A methionine lodged between the two cysteines of a heme-attachment motif marks one side of the binding site on the target, a cytochrome c domain-containing protein from Gluconobacter wancherniae. All structures and outcomes described here come from a prediction model, and none is measured experimentally.

Target sequence: MKYALIILGVTLVGKPAIAADGAALYGAHCAMCHQTEAQGVPEQFPPLKQRIGQIALMPNGKTYLEHVLLNGLHGPIIAAEHPYSGVMPPMNSLPDDEIAAVLTYVTSLGTTLPATTFTANDIATARAAPVKVKEILTERRKLNAERSLP

Starting minibinder, 75 residues: SSEDEEEDEMYFRFPLKMYSPEQQERIEQAHEEVERALKEGAGLPKAEKRAKIEAIARKYEVPPLMKIILLLPLR

Predicted starting complex, target first:
């Protein structure tokens, strides 16, 4: 009886690079306030669906959104025709690729096309030049002056 | 820094008006207890400080937004 020992070599395949899952990260970090469908809560947490994708297409809109996630934002603001006087706290403890994935996901919600992509390099650039919330509010006012923000 | 402390205090005060008087009282008690815990545990690793803040937030039934804000000093 001839028995050939076939040693199945277990190749240690290096873990593939897995892109950050924006939908899962949204669920983990954002949905507790902005809700599962990004519909918000009137006068507490602004809706993100459709709105954020529209803002991202404006000149300087991407940069504004990056600043909001990294540095925070507070009221008073008007969004979707409702007043908001709360706070969006800074999310800068998240890695750049995760912030990029969340922003890309949120801007994809709704019917606005083309969809906007954020990259980890976009976030790294914004993180390297931090801004104060009052500067972000000035950015928001400039955007609103060019075209009424949704 | 003192500018960071001022900014964190502003983040705490601004959203309080979203909450009922009873919620505001619990949130304020949690904030005071967090301040004491961070003072007493100044040398602790961030993970232990985070665990203390999260336990305090549970004890006082702190809403999700205000829990995030209580964690800001650890950023």
């Amino acid at each position: 009886m001839k028995y050939a020992l076939i040693i199945l070599g277990v190749t240690l395949v290096g873990k593939p690079a897995i892109a950050a899952d924006g939908a899962a990260l949204y669920g983990a970090h954002c949905a507790m306030c902005h809700q599962t469908e990004a519909q918000g809560v009137p006068e507490q947490f602004p809706p993100l669906k459709q709105r954020i994708g529209q803002i991202a297409l404006m000149p300087n809109g991407k940069t504004y959104l990056e600043h909001v996630l990294l540095n925070g934002l507070h009221g008073p603001i008007i969004a979707a025709e409702h007043p908001y006087s709360g706070v969006m706290p800074p999310m800068n403890s998240l890695p750049d690729d995760e912030i990029a994935a969340v922003l890309t996901y949120v801007t994809s919600l709704g019917t606005t096309l083309p969809a906007t992509t954020f990259t980890a390099n976009d976030i790294a650039t914004a993180r390297a030049a931090p801004v104060k919330v009052k500067e972000i509010l000035t950015e928001r006012r400039k955007l609103n002056a060019e075209r009424s923000l949704p | 820094s003192s500018e960071d402390e001022e900014e964190d205090e502003m983040y705490f005060r601004f959203p309080l008006k979203m909450y009922s008087p009873e919620q505001q009282e619990r949130i304020e008690q949690a904030h005071e207890e967090v301040e004491r815990a961070l003072k007493e545990g100044a040398g602790l690793p961030k993970a232990e400080k985070r665990a203390k803040i999260e336990a305090i937030a549970r004890k006082y039934e702190v809403p999700p937004l205000m829990k995030i804000i209580l964690l800001l000093p650890l950023r």

Initially, binder helix 1 lays Tyr11 on target Val87 and Pro90, with a hydrogen bond to the Asn71 backbone. Binder Phe14 meets target His74 and Gly75, Pro15 meets Val87, and Met18 meets Gln44 and Phe45. From binder helix 4, Pro64, Leu65, Ile68 and Leu72 together cover target Met32, Phe45, Pro89 and Pro90. All mutations are in the binder, and each mutant is built on and compared with the baseline, the best design so far.

## Mutant 1

The helix 1 mutation p.Leu16Val is predicted to be tolerated, without benefit, and is not kept. Neither side chain holds a contact with the target, although binder Tyr11 now also touches target Pro89.

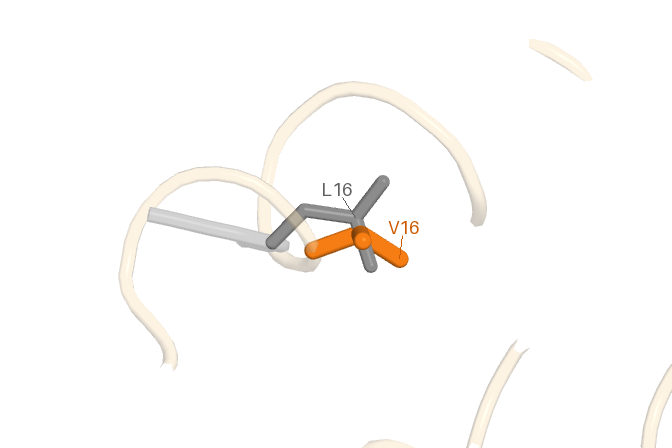
The p.Leu16Val site, with the old side chain gray and the new one orange; target residues, blue in close-ups, are too distant to appear. Only one of the repeated predictions is pictured each time, with dashes for its possible hydrogen bonds; the description keeps to bonds found in a majority of the models.

## Mutant 2

With p.Glu7Met/p.Leu65Ala, the design is less likely to bind, by the model. In the baseline, binder Glu7 grazes target Lys132, and Leu65 rests on target Phe45 and Pro89. The mutant cannot be placed reliably, and either the lost charge or the smaller hydrophobic side chain could be responsible.

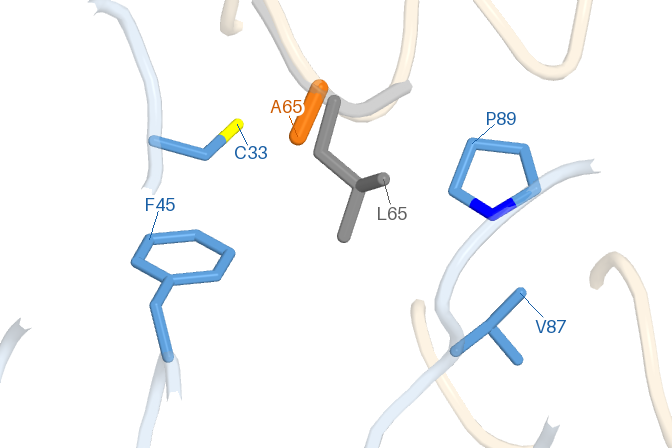
The p.Leu65Ala mutation overlaid on the earlier pose, with target Cys33, Phe45, Val87 and Pro89.

## Mutant 3

On its own, p.Glu7Leu is expected to reduce affinity. No dependable binding arrangement emerges. Although Glu7 in helix 1 only brushes target Lys132, its negative charge may help orient the binder.

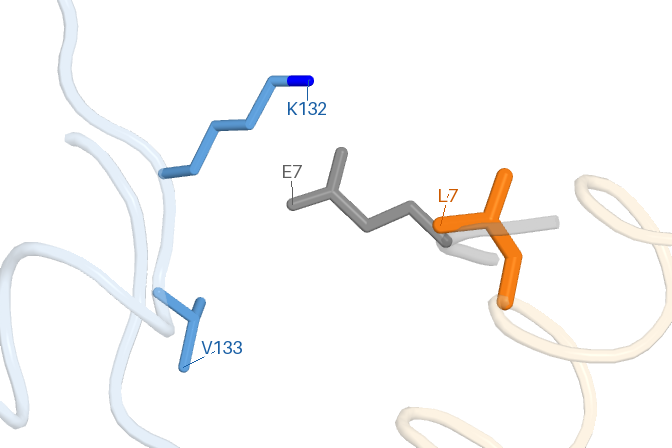
The p.Glu7Leu mutation beside target Lys132 and Val133.

## Mutant 4

With p.Lys67Glu, the modelled interface improves, and this becomes the baseline. Neither residue at this helix 4 position steadily touches the target, but binder Leu72 gains packing against target Pro89. Any effect of the charge reversal is presumably indirect.

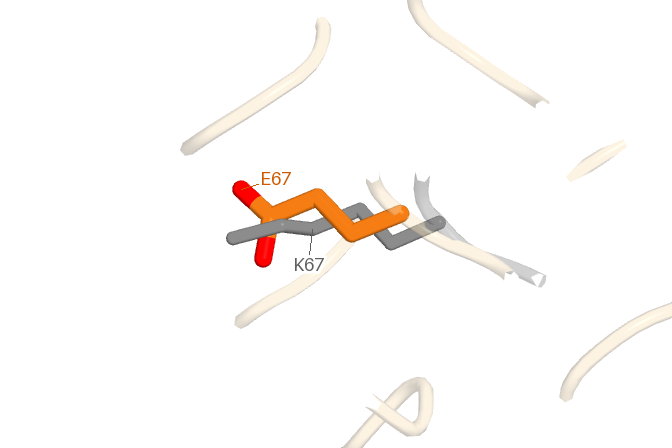
The p.Lys67Glu site, with no target residue near enough to draw.

## Mutant 5

Repeated on the Glu67 baseline, p.Glu7Leu is again predicted to be damaging. The glancing contact with target Lys132 gives way to an uncertain pose, suggesting that a hydrophobic residue suits this position poorly in either background.

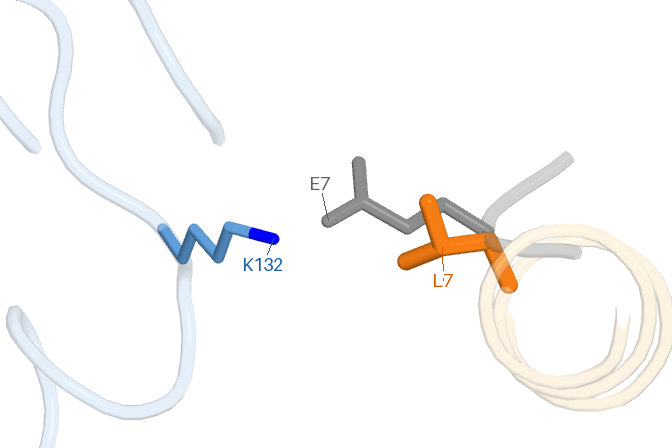
The p.Glu7Leu mutation near target Lys132.

## Mutant 6

The mutation p.Glu7Asp leaves predicted binding about level and is not carried forward. Aspartate forms a salt bridge with target Lys132, which glutamate only skims. Set against the leucine results, this suggests that keeping an acidic residue matters more than forming the bridge.

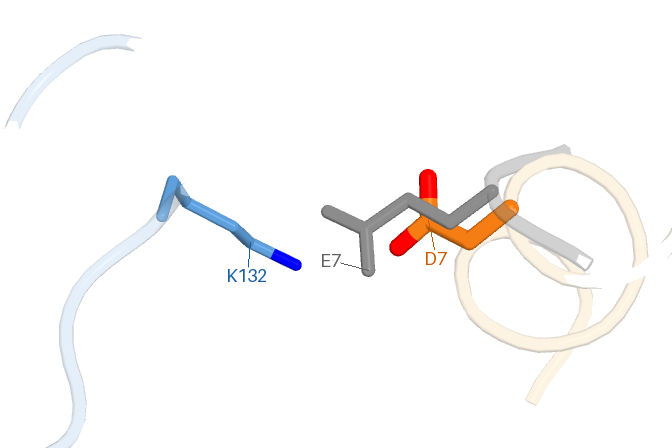
The p.Glu7Asp mutation near target Lys132.

## Mutant 7

With p.Leu65Tyr, the modelled interface deteriorates. Leucine sits among target Phe45, Val87 and Pro89, whereas the tyrosine mutant finds no reliable placement. A larger ring with a polar hydroxyl may fit this nonpolar patch badly.

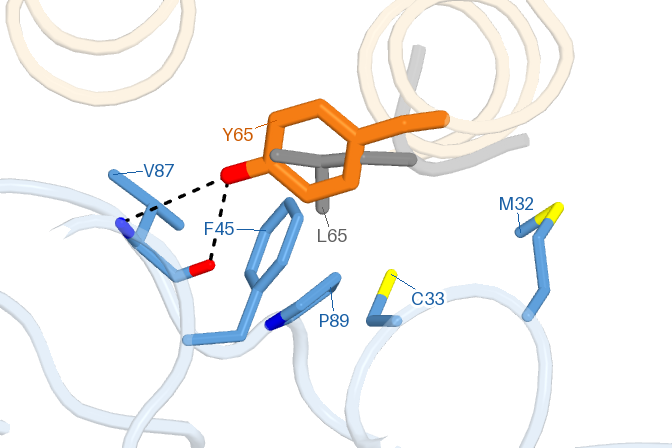
The p.Leu65Tyr mutation among target Met32, Cys33, Phe45, Val87 and Pro89.

## Mutant 8

The mutation p.Pro64Ser is expected to reduce affinity sharply. Proline lies against target Met32, and with serine the pose becomes uncertain. Serine offers less nonpolar surface and may also loosen the local backbone of helix 4.

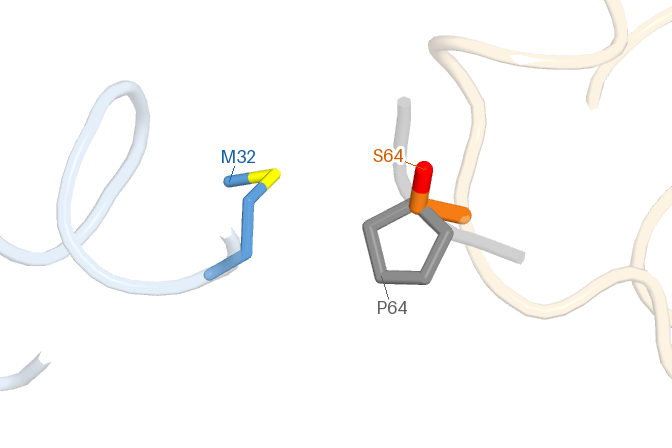
The p.Pro64Ser mutation overlaid on the earlier pose, beside target Met32.

## Mutant 9

With p.Asp8Asn/p.Leu65Ile, the design is far more likely to bind, by the model, and both mutations enter the baseline. Position 8 has no stable target contact before or after. The binder shifts, and Ile65 meets target Met91 in place of leucine's Phe45, Val87 and Pro89.

Binder Glu7 gains a hydrogen bond to target His74, Tyr11 packs against that histidine, and Met10 reaches target Val87. Binder Pro15, Pro64 and Ile68 release target Val87, Met32 and Pro89, respectively. The β-branched isoleucine may favor this new seating, but the two mutations' contributions are not separated.

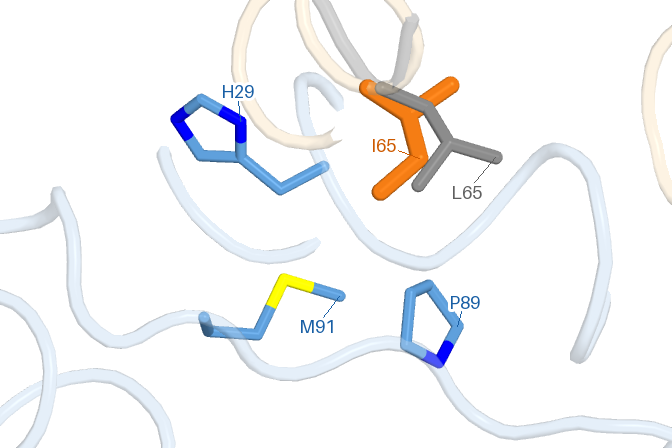
The p.Leu65Ile mutation with target His29, Pro89 and Met91, the old binder overlaid on the new pose.

## Mutant 10

The pair p.Ile69Val/p.Arg75His is predicted to be severely damaging. In the baseline, Ile69 contacts target Pro89, and the terminal Arg75 lightly touches target Asn71, Pro90 and Asn92. The mutant lacks a trustworthy pose; both replacements shorten the side chain, and either could matter.

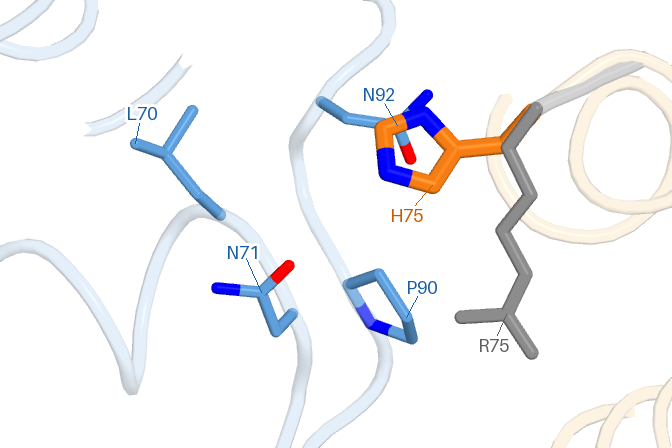
The p.Arg75His mutation overlaid on the earlier pose, with target Leu70, Asn71, Pro90 and Asn92.

## Mutant 11

Under p.Met18Gln/p.Ile65Phe, the modelled interface deteriorates greatly. Gln18 keeps methionine's contacts with target Met32 and Phe45 but loses Cys33, while Phe65 keeps target Met91 and adds His29 and Pro89. Binder Tyr11 and Arg50 lose packing with target Met88 and Ser93, respectively. A polar amide on a nonpolar patch, or a bulky ring displacing its neighbors, could explain the decline.

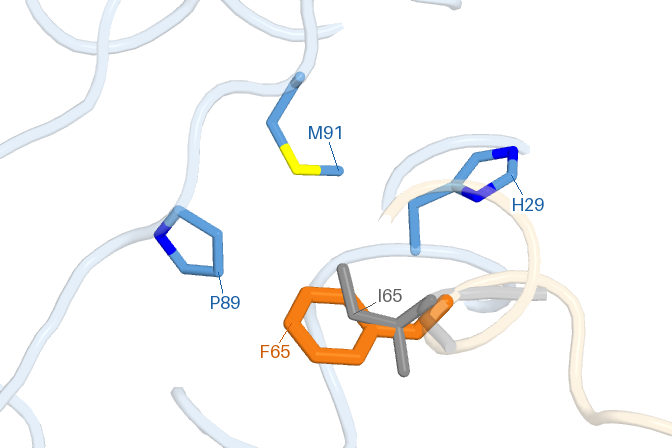
The p.Ile65Phe mutation with target His29, Pro89 and Met91.

## Mutant 12

The combination p.Phe14Val/p.Ile65Leu makes the design much less likely to bind, by the model. Phe14 spans target Phe45, Gly86 and Val87, whereas valine reaches only Val87. The binder moves, and Leu65 trades target Met91 for Phe45, Val87 and Pro89.

Binder Pro15 and Pro64 regain their original contacts, and Glu3 forms a salt bridge with target Lys132, but Glu7, Met10 and Tyr11 lose their links to target His74, Val87 and Met88, respectively. This partial return occurs with Asn8 still present, suggesting that position 65 steers the pose, although the missing aromatic ring may also contribute.

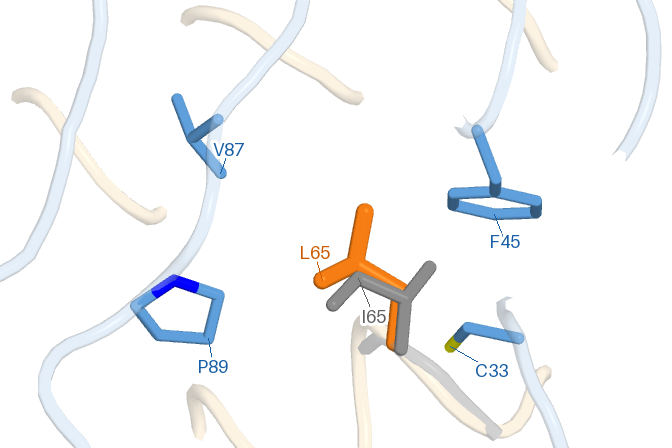
The p.Ile65Leu mutation with target Cys33, Phe45, Val87 and Pro89, the old binder overlaid on the new pose.

## Mutant 13

The mutation p.Asp4Trp is predicted to be tolerated, and the baseline stands. Aspartate scarcely reaches target Lys132, and tryptophan finds no steady partner, consistent with a peripheral position on helix 1. Binder Arg50 loses packing with target Ser93 at little apparent cost.

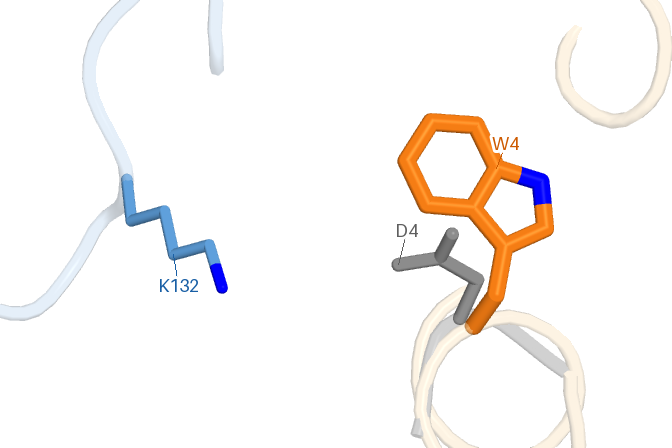
The p.Asp4Trp mutation with target Lys132.

## Mutant 14

Introducing p.Tyr11Asp is expected to reduce affinity greatly. Tyrosine lies across target His74, Val87, Met88, Pro89 and Pro90, and the mutant has no credible placement. A short, charged side chain probably cannot cover this largely nonpolar surface and would be costly to bury.

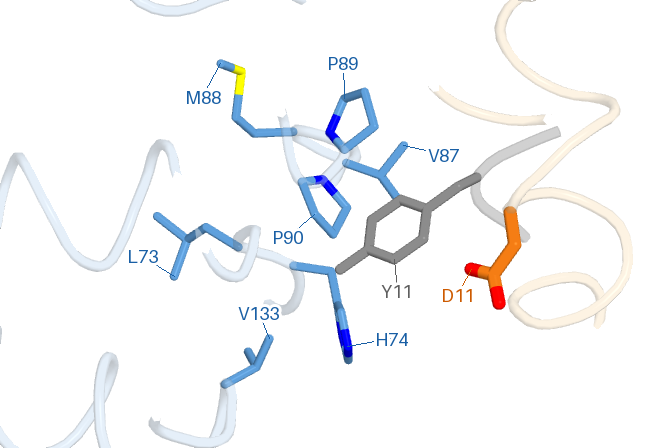
The p.Tyr11Asp mutation overlaid on the earlier pose, with target residues including His74, Val87, Met88, Pro89 and Pro90.

## Mutant 15

Together, p.Asn8Asp/p.Met18Leu are predicted to be highly damaging. Baseline Met18 touches target Met32, Cys33 and Phe45, while Asn8 has no regular partner; the mutant's pose is unresolved. Branched leucine may fit less well than flexible methionine, but the restored charge at position 8 could also be responsible.

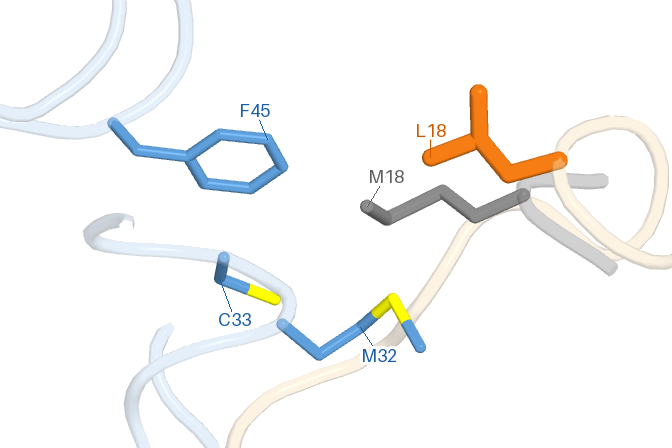
The p.Met18Leu mutation overlaid on the earlier pose, with target Met32, Cys33 and Phe45.

## Mutant 16

With p.Arg50Thr in helix 3, expected affinity is essentially unchanged, and arginine is retained. Threonine gives up arginine's packing and backbone hydrogen bond with target Ser93, which therefore seem dispensable. Elsewhere, binder Arg75 settles against target Asn92, and Met18 leaves target Cys33.

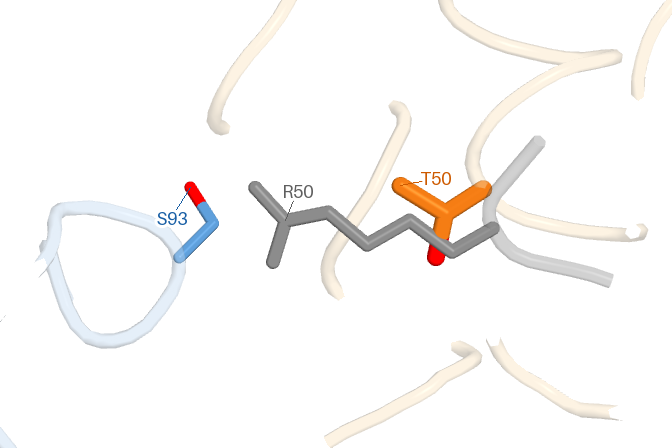
The p.Arg50Thr mutation beside target Ser93.

## Mutant 17

The mutation p.Pro15His is predicted to be advantageous and joins the baseline. Proline has no lasting target contact in the shifted pose, whereas histidine hydrogen-bonds to the backbone of target Val87 and leans on Pro89. Removing proline may also make helix 1 more regular.

Binder Tyr11 replaces Glu7 as the hydrogen-bond partner of target His74, and Ile65 gains target Pro89. Binder Phe14 and Met18 lose target Phe45 and Met32, respectively.

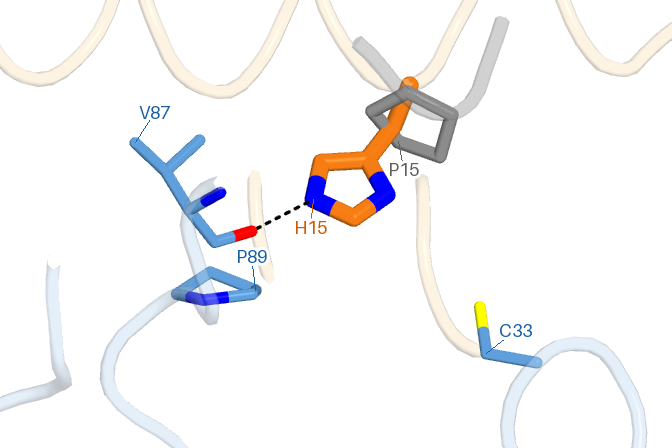
The p.Pro15His mutation with target Cys33, Val87 and Pro89.

## Final design and target preferences

The best design carries p.Asp8Asn/p.Pro15His/p.Leu65Ile/p.Lys67Glu. Its interface is confidently modelled, and it is predicted to be far more likely to bind than the starting design.

Final sequence: SSEDEEENEMYFRFHLKMYSPEQQERIEQAHEEVERALKEGAGLPKAEKRAKIEAIARKYEVPPIMEIILLLPLR

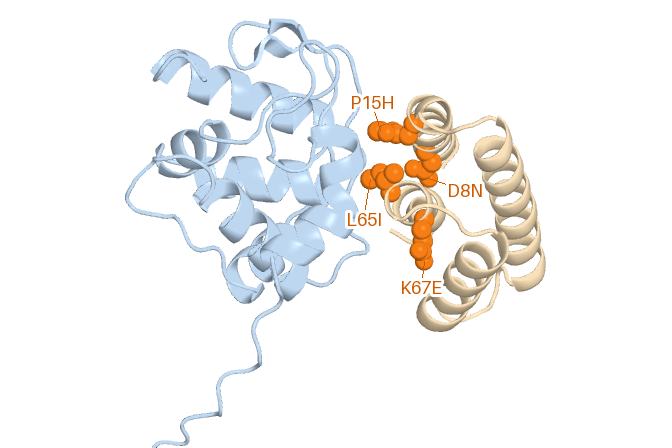
The final complex, with the target pale blue, the binder pale orange and side chains that differ from the start as orange spheres.

The predictions favor two helices covering the target's nonpolar stretch from Val87 to Met91. On binder helix 1, they favor tyrosine at 11 for broad packing and a hydrogen bond to target His74, and histidine at 15 to engage the target backbone. Aromatic Phe14 and flexible Met18 appear worth keeping, although both are changed only in pairs. On helix 4, the favored face is aliphatic: Ile65, Ile68, Ile69 and Leu72 cover target Pro89, Pro90 and Met91. Away from direct contact, Glu67 is preferred over lysine, and Asn8 is supported only alongside Ile65.

The predictions disfavor aspartate at binder position 11 and, in the original pose, leucine in place of an acidic residue at 7, serine at 64 and tyrosine at 65. Shortening positions 69 and 75 together is also unfavorable. Positions 4, 16 and 50 each accept the one replacement tried, with no predicted gain.